A minibinder series against the ATP synthase epsilon chain

The starting design was a 63-residue minibinder, one helix and three strands, seated between the strands and helices of its target, the ATP synthase epsilon chain.

Target sequence: MPAAHMTLKVLLPYKVFAEEHNVVRIVAMTHQGAFGILPNRLDCVASLSAGILVFETEGADEVYLAVDEGVLVKTGLDVRVSVRNAMSGMGLDELRAAVEDEYMQLNEQEEKLRSVLTKMESGFVQRLAAFKQGANFL

Starting design: MTKKELKIYMDELELRGILILGKIIDFVPEEPITKIFPLSDELEAIVTITKERILVKVREKPN

A model of the two together, with the target as the first chain:
């Protein structure tokens, strides 16, 4: 069966900020951590903290939005995010590069962040790829 | 490092974790699955996969 796609609407009190179709993945921030919404997951309601909302449409790069506190509601393949404010931003890699350029005089925090991100990417991908092949994920 | 800067780092790690996991996890478990990944000497990621969502939270390792 072809992959299911979500529709994402980002709503402000006075307008629809964004409406996207063919969405395959949504990531939002909550007080309990970041959470990911996929098409085949159950319906849910989540309280969003101020932070980054990410979505990916099929065949396109990830899109990053900065959002204020709000609520996300998933009903079937329809996802509505109601927030007080939202703004478009550059991609996460571009935002990180701009921050790194500003701090090219280098501090330990930047190097620690890069090290942790690299370890997370390689470790998660390898362990979860083994899980996808039927290996234990626990 | 300030508490605000640490929070920003942890939020970014949580977001990055979901971006990675969301590209490779395509199953919906019958029961929640929780696994802890060490990230550094000081930090760990708690990953929970449920019927509704994939959650990632980064925390300091316990003493």
């Amino acid at each position: 069966m072809p992959a299911a796609h979500m529709t994402l609407k980002v709503l402000l009190p006075y307008k629809v900020f964004a409406e996207e179709h063919n969405v395959v993945r949504i990531v939002a921030m909550t007080h309990q951590g970041a959470f990911g919404i996929l098409p085949n997951r159950l319906d849910c309601v989540a309280s969003l903290s101020a932070g980054i909302l990410v979505f990916e449409t099929e065949g396109a790069d990830e899109v990053y939005l900065a959002v204020d506190e709000g609520v996300l509601v998933k009903t079937g393949l329809d996802v509505r995010v109601s927030v007080r404010n939202a703004m478009s931003g550059m991609g996460l890699d571009e935002l990180r590069a701009a921050v790194e350029d500003e701090y090219m005089q280098l501090n330990e925090q930047e190097e620690k962040l890069r090290s942790v991100l690299t370890k997370m990417e390689s470790g998660f991908v390898q362990r979860l790829a083994a899980f996808k092949q039927g290996a234990n994920f626990l | 490092m300030t508490k605000k800067e640490l929070k920003i780092y942890m939020d970014e790690l949580e977001l990055r974790g979901i971006l990675i996991l969301g590209k490779i996890i395509d199953f919906v478990p019958e029961e929640p699955i929780t696994k802890i990944f060490p990230l550094s000497d000081e930090l760990e990621a708690i990953v929970t996969i449920t019927k509704e969502r994939i959650l990632v939270k980064v925390r300091e390792k316990p003493n």

Every structure and binding verdict here came from computation, not experiment.

The binder's helix turned Leu15, Ile18 and Leu19 toward the target's strands, and Tyr9, Leu13, Leu21 and Ile24 toward a helical stretch of the target running from Gln109 to Leu128. Binder Phe37 and Leu39 lay against that same stretch. In the binder's third strand, Ile54 and Val56 made backbone hydrogen bonds with target Gly36 and Ala34.

Leu13Trp was flagged as probably looser in predicted binding than the starting design. The leucine had nestled against target Leu113, Val116 and Leu117. With tryptophan the binder could not be placed reliably, suggesting that the indole was too bulky for this patch.

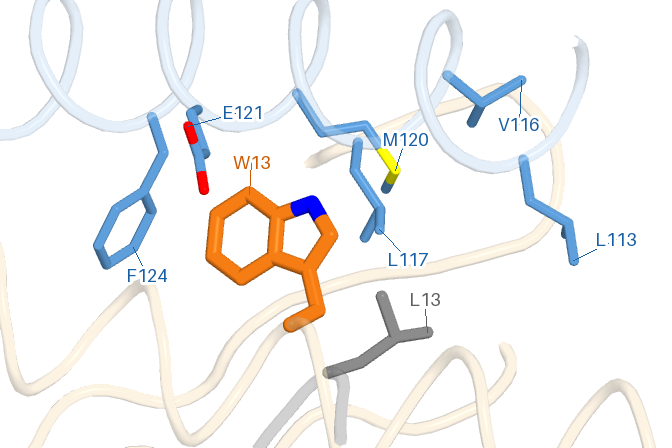
Leu13Trp near target Leu113, Val116 and Leu117, with the old side chain gray, the new one orange and target residues blue. In every panel, a dashed line is a polar contact in that particular model; only those that persist from model to model count as bonds in the text.

Asp26Leu was predicted to reduce affinity. This loop aspartate had only grazed target Asn40 and Lys132, and the variant gave no dependable pose. Such sparse contacts did not explain the loss, though a greasy side chain may have suited these polar surroundings poorly.

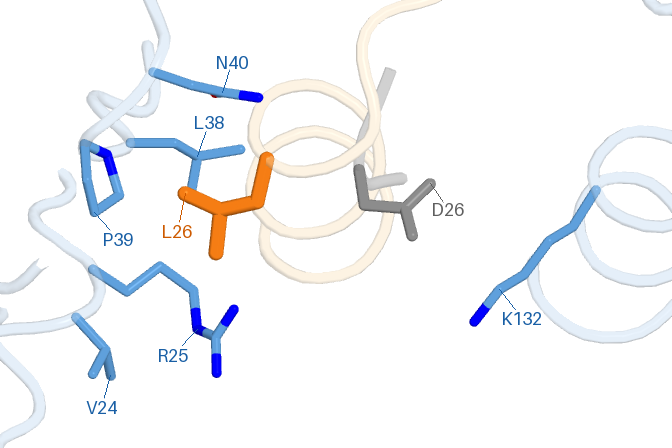
Asp26Leu, overlaid on the earlier pose, near target Asn40 and Lys132.

Arg16Lys versus the starting design came out about even in modelled binding. The helix arginine had rested on target Leu117, whereas lysine formed a salt bridge with target Glu121. Binder Leu13 lost some packing, which may have offset the new charge pair.

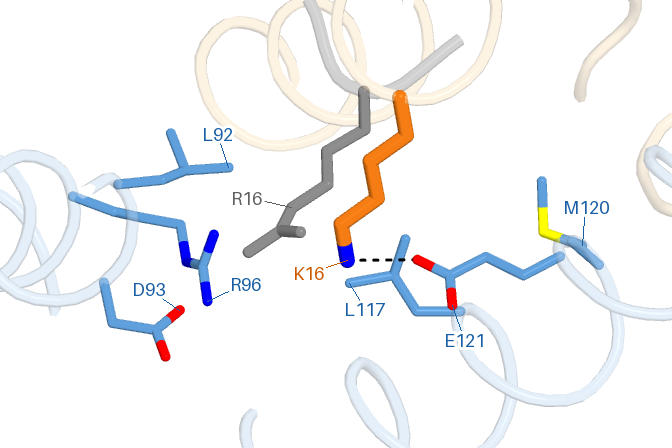
Arg16Lys with target Leu117 and Glu121.

The Lys35Gln variant, set against the starting design, was predicted to bind far more strongly. In the first strand, lysine had only brushed target Phe137 and Leu138. Glutamine hydrogen-bonded to target Arg127 and packed against both it and Phe131. A neutral amide was plausibly a better neighbour for arginine than another positive charge. This became the best design so far.

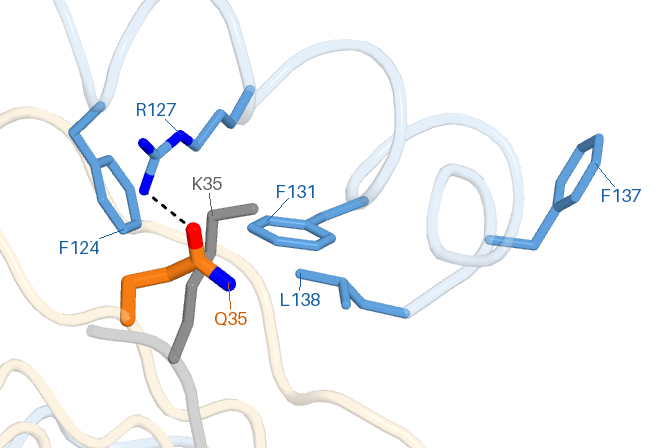
Lys35Gln with target Arg127, Phe131, Phe137 and Leu138.

Ile54Tyr, added next, registered as probably tighter in the prediction and was carried forward. This third-strand position kept its backbone hydrogen bond to target Gly36, while its packing moved from target Arg41 to Gly36 and Leu38. A flat ring can lie closely over glycine, which may account for the gain.

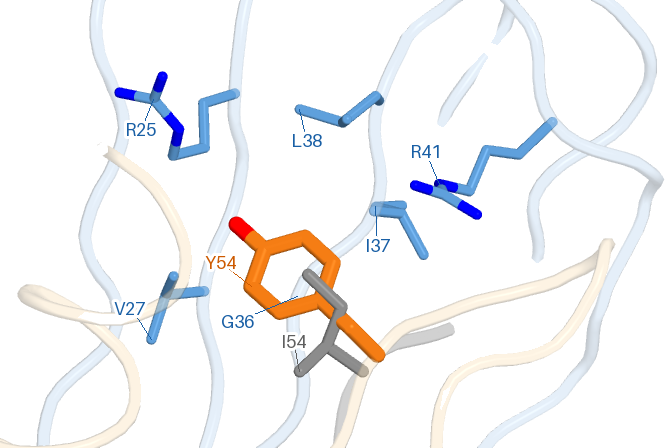
Ile54Tyr with target Gly36, Leu38 and Arg41.

For Ile24Met, the computed effect on affinity was neutral. At the end of the binder's helix, methionine kept isoleucine's contacts with target Phe124 and Val125 and added Glu121 and Leu128. Binder Ile49 lost touch with that same Leu128, so the packing may simply have been redistributed.

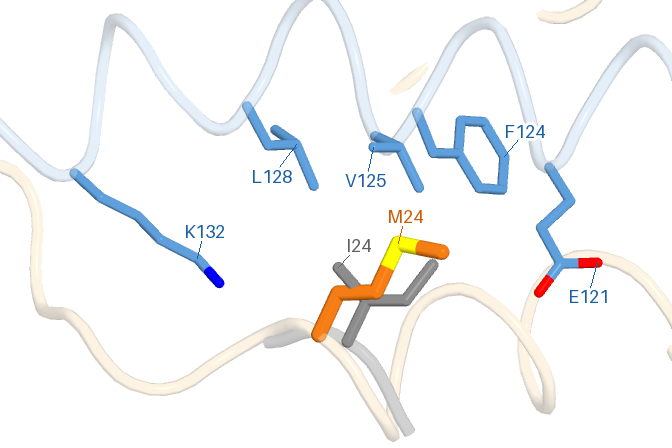
Ile24Met with target Glu121, Phe124, Val125 and Leu128.

Leu19Ile and the best design so far were expected to bind about equally. The helix leucine had leaned on target Val54, while isoleucine only skimmed target Glu62 and Tyr64. That particular valine contact was apparently dispensable.

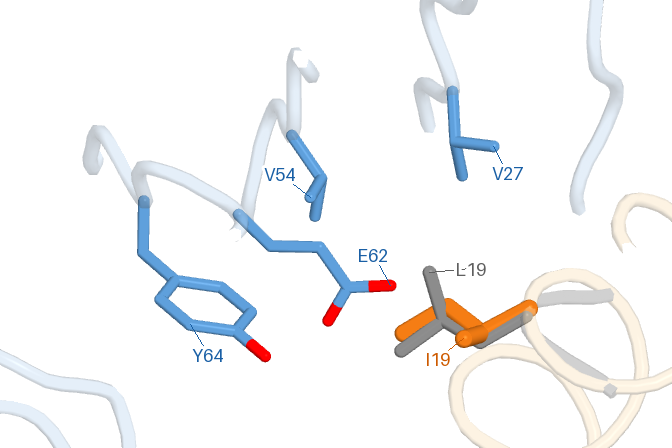
Leu19Ile with target Val54, Glu62 and Tyr64.

The Leu21Val variant, compared with the best design so far, was modelled as an equivalent binder. Valine still reached target Phe124 from the helix and also touched Leu128, so a smaller hydrophobic residue seemed sufficient.

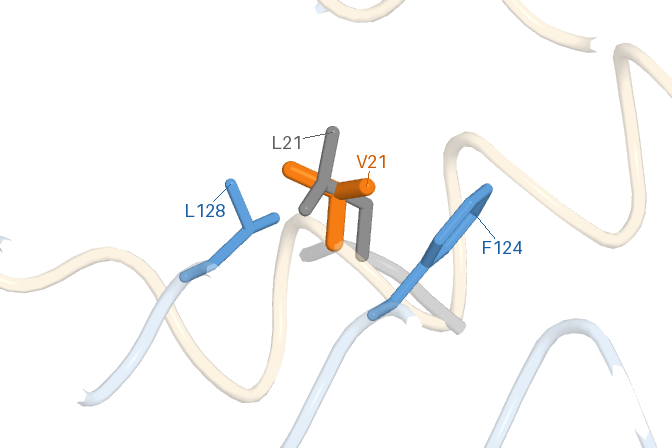
Leu21Val with target Phe124 and Leu128.

Lys23Tyr was flagged as probably far looser in predicted binding. Although close to the like charge of target Arg25, the helix lysine had formed salt bridges with target Glu56 and Glu62. Tyrosine left no trustworthy pose, plausibly because a neutral ring could not replace those charge pairs.

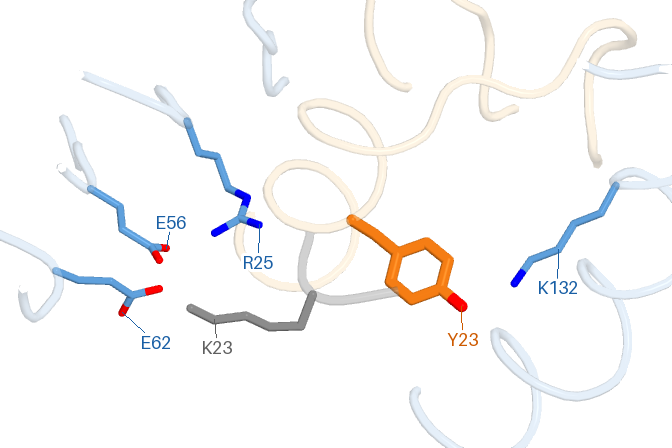
Lys23Tyr, overlaid on the earlier pose, near target Arg25, Glu56 and Glu62.

The prediction for Tyr9Leu was essentially unchanged affinity. Early in the helix, tyrosine had spanned target Leu106, Gln109, Lys112 and Leu113, and leucine retained only Leu106. The ring's broad footprint apparently contributed less than its size suggested.

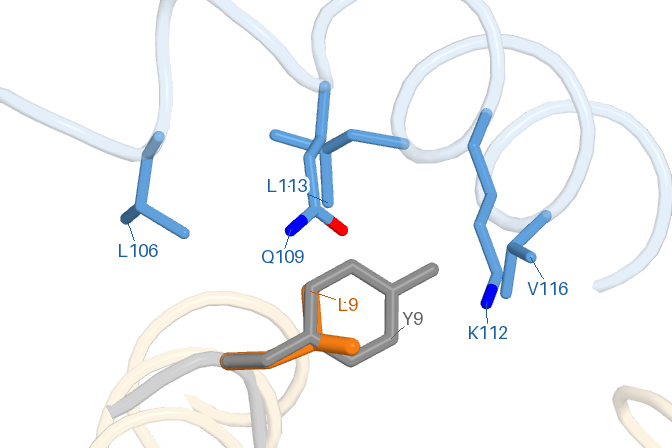
Tyr9Leu with target Leu106, Gln109, Lys112 and Leu113.

Between Arg53Phe and the best design so far, the variant was predicted to bind tighter. Both side chains, in the loop before the third strand, lay against target Phe35, and an aromatic partner may have suited that ring better. Elsewhere, binder Tyr54 picked up target Ile37, and binder Arg16 regained a salt bridge with target Glu110. The best design so far now carried Lys35Gln + Ile54Tyr + Arg53Phe.

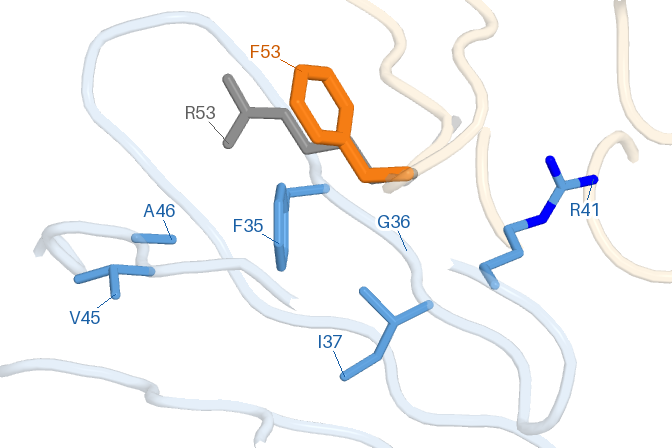
Arg53Phe with target Phe35, Gly36 and Ile37.

Leu15Phe, set against that design, was an equivalent binder in the model. The ring kept this helix position's contacts with target Met29 and Ile52 and exchanged Leu92 for Val54 and Tyr64. There seemed to be room for the extra bulk, but no reward for it.

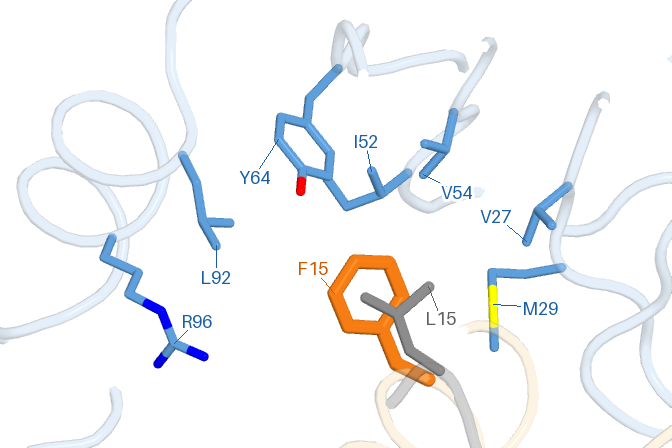
Leu15Phe with target Met29, Ile52, Val54, Tyr64 and Leu92.

Ile24Leu was probably indistinguishable from the best design so far in computed binding. Leucine held target Phe124 and Val125 and gained Leu128 as binder Ile49 lost it, much the same trade that methionine had made.

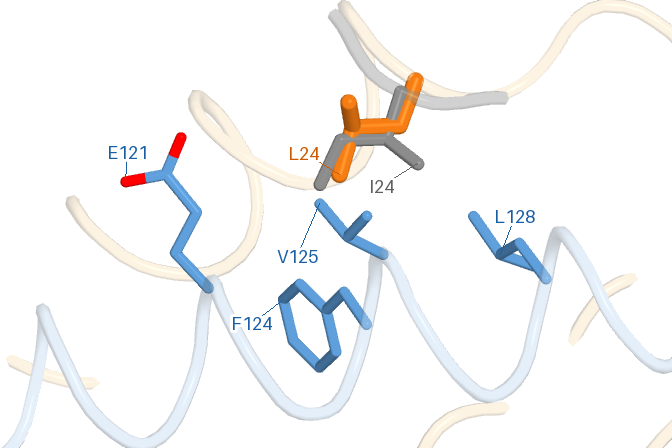
Ile24Leu with target Phe124, Val125 and Leu128.

Asp26Asn was neutral for predicted affinity. By now the loop aspartate had a salt bridge with target Lys132, whereas asparagine made no lasting target contact. Taken with the earlier leucine result, this suggested that polarity mattered more here than charge, although the two were tested in different backgrounds.

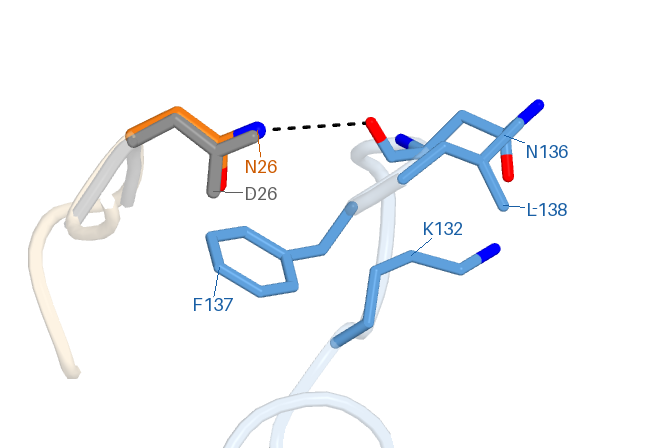
Asp26Asn with target Lys132 and Asn136.

Leu13Ser versus the best design so far came out far weaker in modelled binding. Serine gave up the packing against target Leu113, Val116 and Leu117 and scarcely reached Glu121. The binder shifted, losing contacts near its N terminus. Since tryptophan had also fared poorly, this site appeared to need a medium-sized hydrophobic side chain.

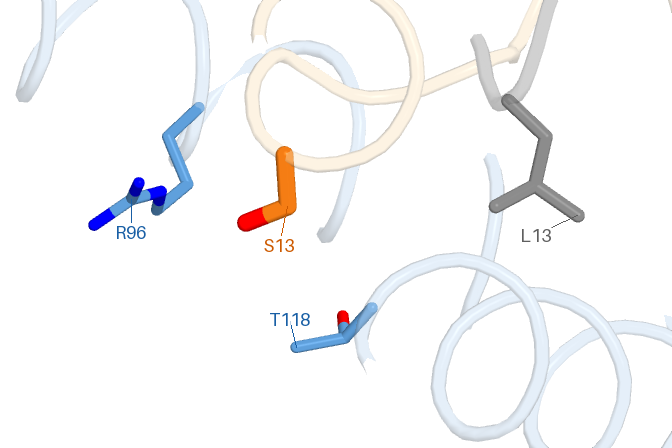
Leu13Ser, with the old binder overlaid on the new pose, near target Arg96 and Thr118.

The Ile8Asn variant was expected to bind about as well as the best design so far. The helix isoleucine had touched target Glu100, Glu102 and Leu106. Asparagine instead hydrogen-bonded to the backbone of Glu102, perhaps a fair exchange on a partly polar surface.

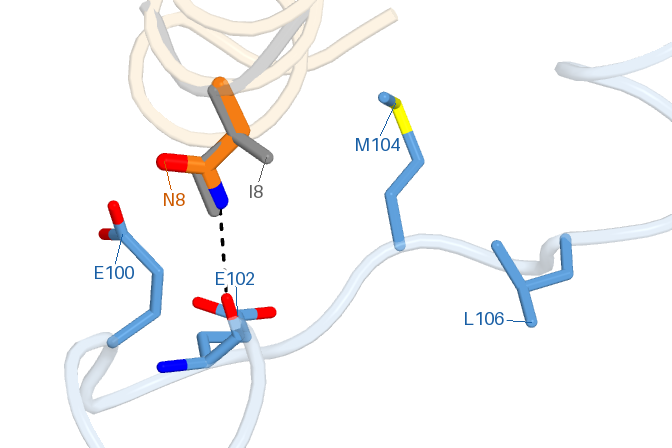
Ile8Asn with target Glu100, Glu102 and Leu106.

Arg16Phe registered as probably looser in the prediction. Arginine had paired with target Glu110 while lying along Leu113 and Leu117, but phenylalanine made only glancing contact with Leu113. As lysine had been tolerated, a long, flexible, positively charged side chain seemed to be what counted.

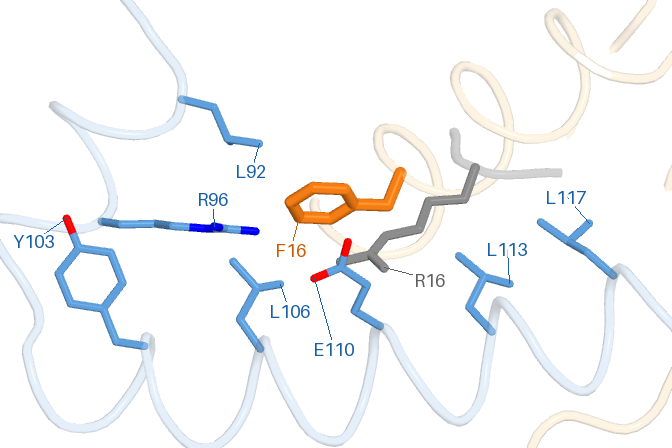
Arg16Phe with target Glu110, Leu113 and Leu117.

Leu39Trp was computed to reduce affinity sharply. This loop leucine had sat against target Val116 and Met120, and no convincing placement emerged for the variant. The larger ring probably crowded the target helix.

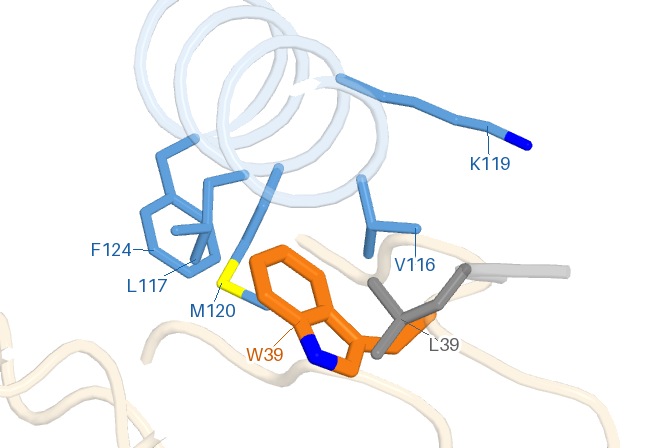
Leu39Trp, overlaid on the earlier pose, near target Val116 and Met120.

Tyr54His and the best design so far were predicted to bind about the same. Histidine kept the strand pairing and the packing against target Gly36 and Leu38, lost Ile37, and added a hydrogen bond to the Gly36 backbone. That fitted the idea that a flat ring was the useful feature.

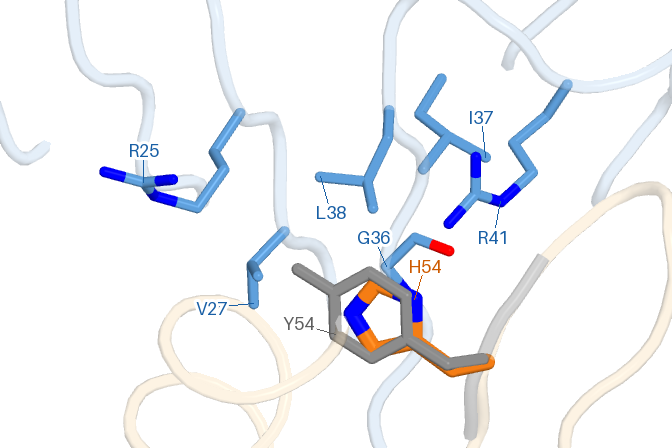
Tyr54His with target Gly36, Ile37 and Leu38.

The best design overall was Lys35Gln + Ile54Tyr + Arg53Phe, with a confidently modelled interface and far better predicted binding than the start.

Final design: MTKKELKIYMDELELRGILILGKIIDFVPEEPITQIFPLSDELEAIVTITKEFYLVKVREKPN

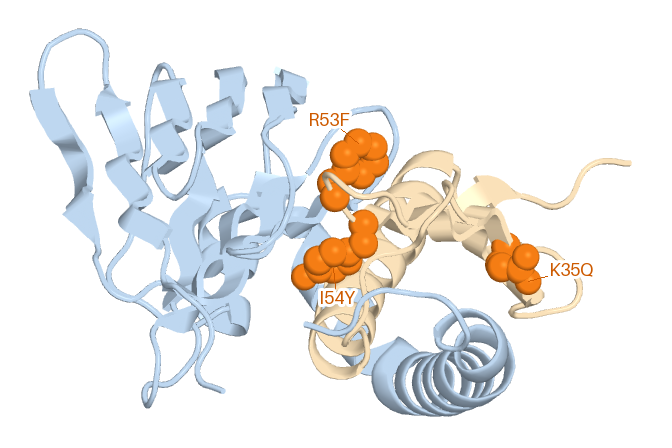
The final complex, with the target pale blue, the binder pale orange and the substituted side chains as orange spheres.

Against this target, the predictions favored a binder that paired its backbone with target Ala34 and Gly36 while holding the hydrophobic face of the target helix. Along that helix, they favored leucine at binder positions 13 and 39, and glutamine at 35 beside target Arg127 and Phe131. By the paired strand, they favored phenylalanine at binder position 53 and a flat ring, tyrosine or histidine, at 54. Positive charge was preferred where the binder met target glutamates, with lysine at binder position 23 and arginine or lysine at 16.

The predictions argued against tryptophan at binder positions 13 and 39, serine at 13 and leucine at 26, and against trading the charges at 16 and 23 for aromatic rings. Binder positions 8, 9, 15, 19, 21 and 24 accepted the substitutions tried without clear benefit, so extra contacts alone were a poor guide to predicted affinity.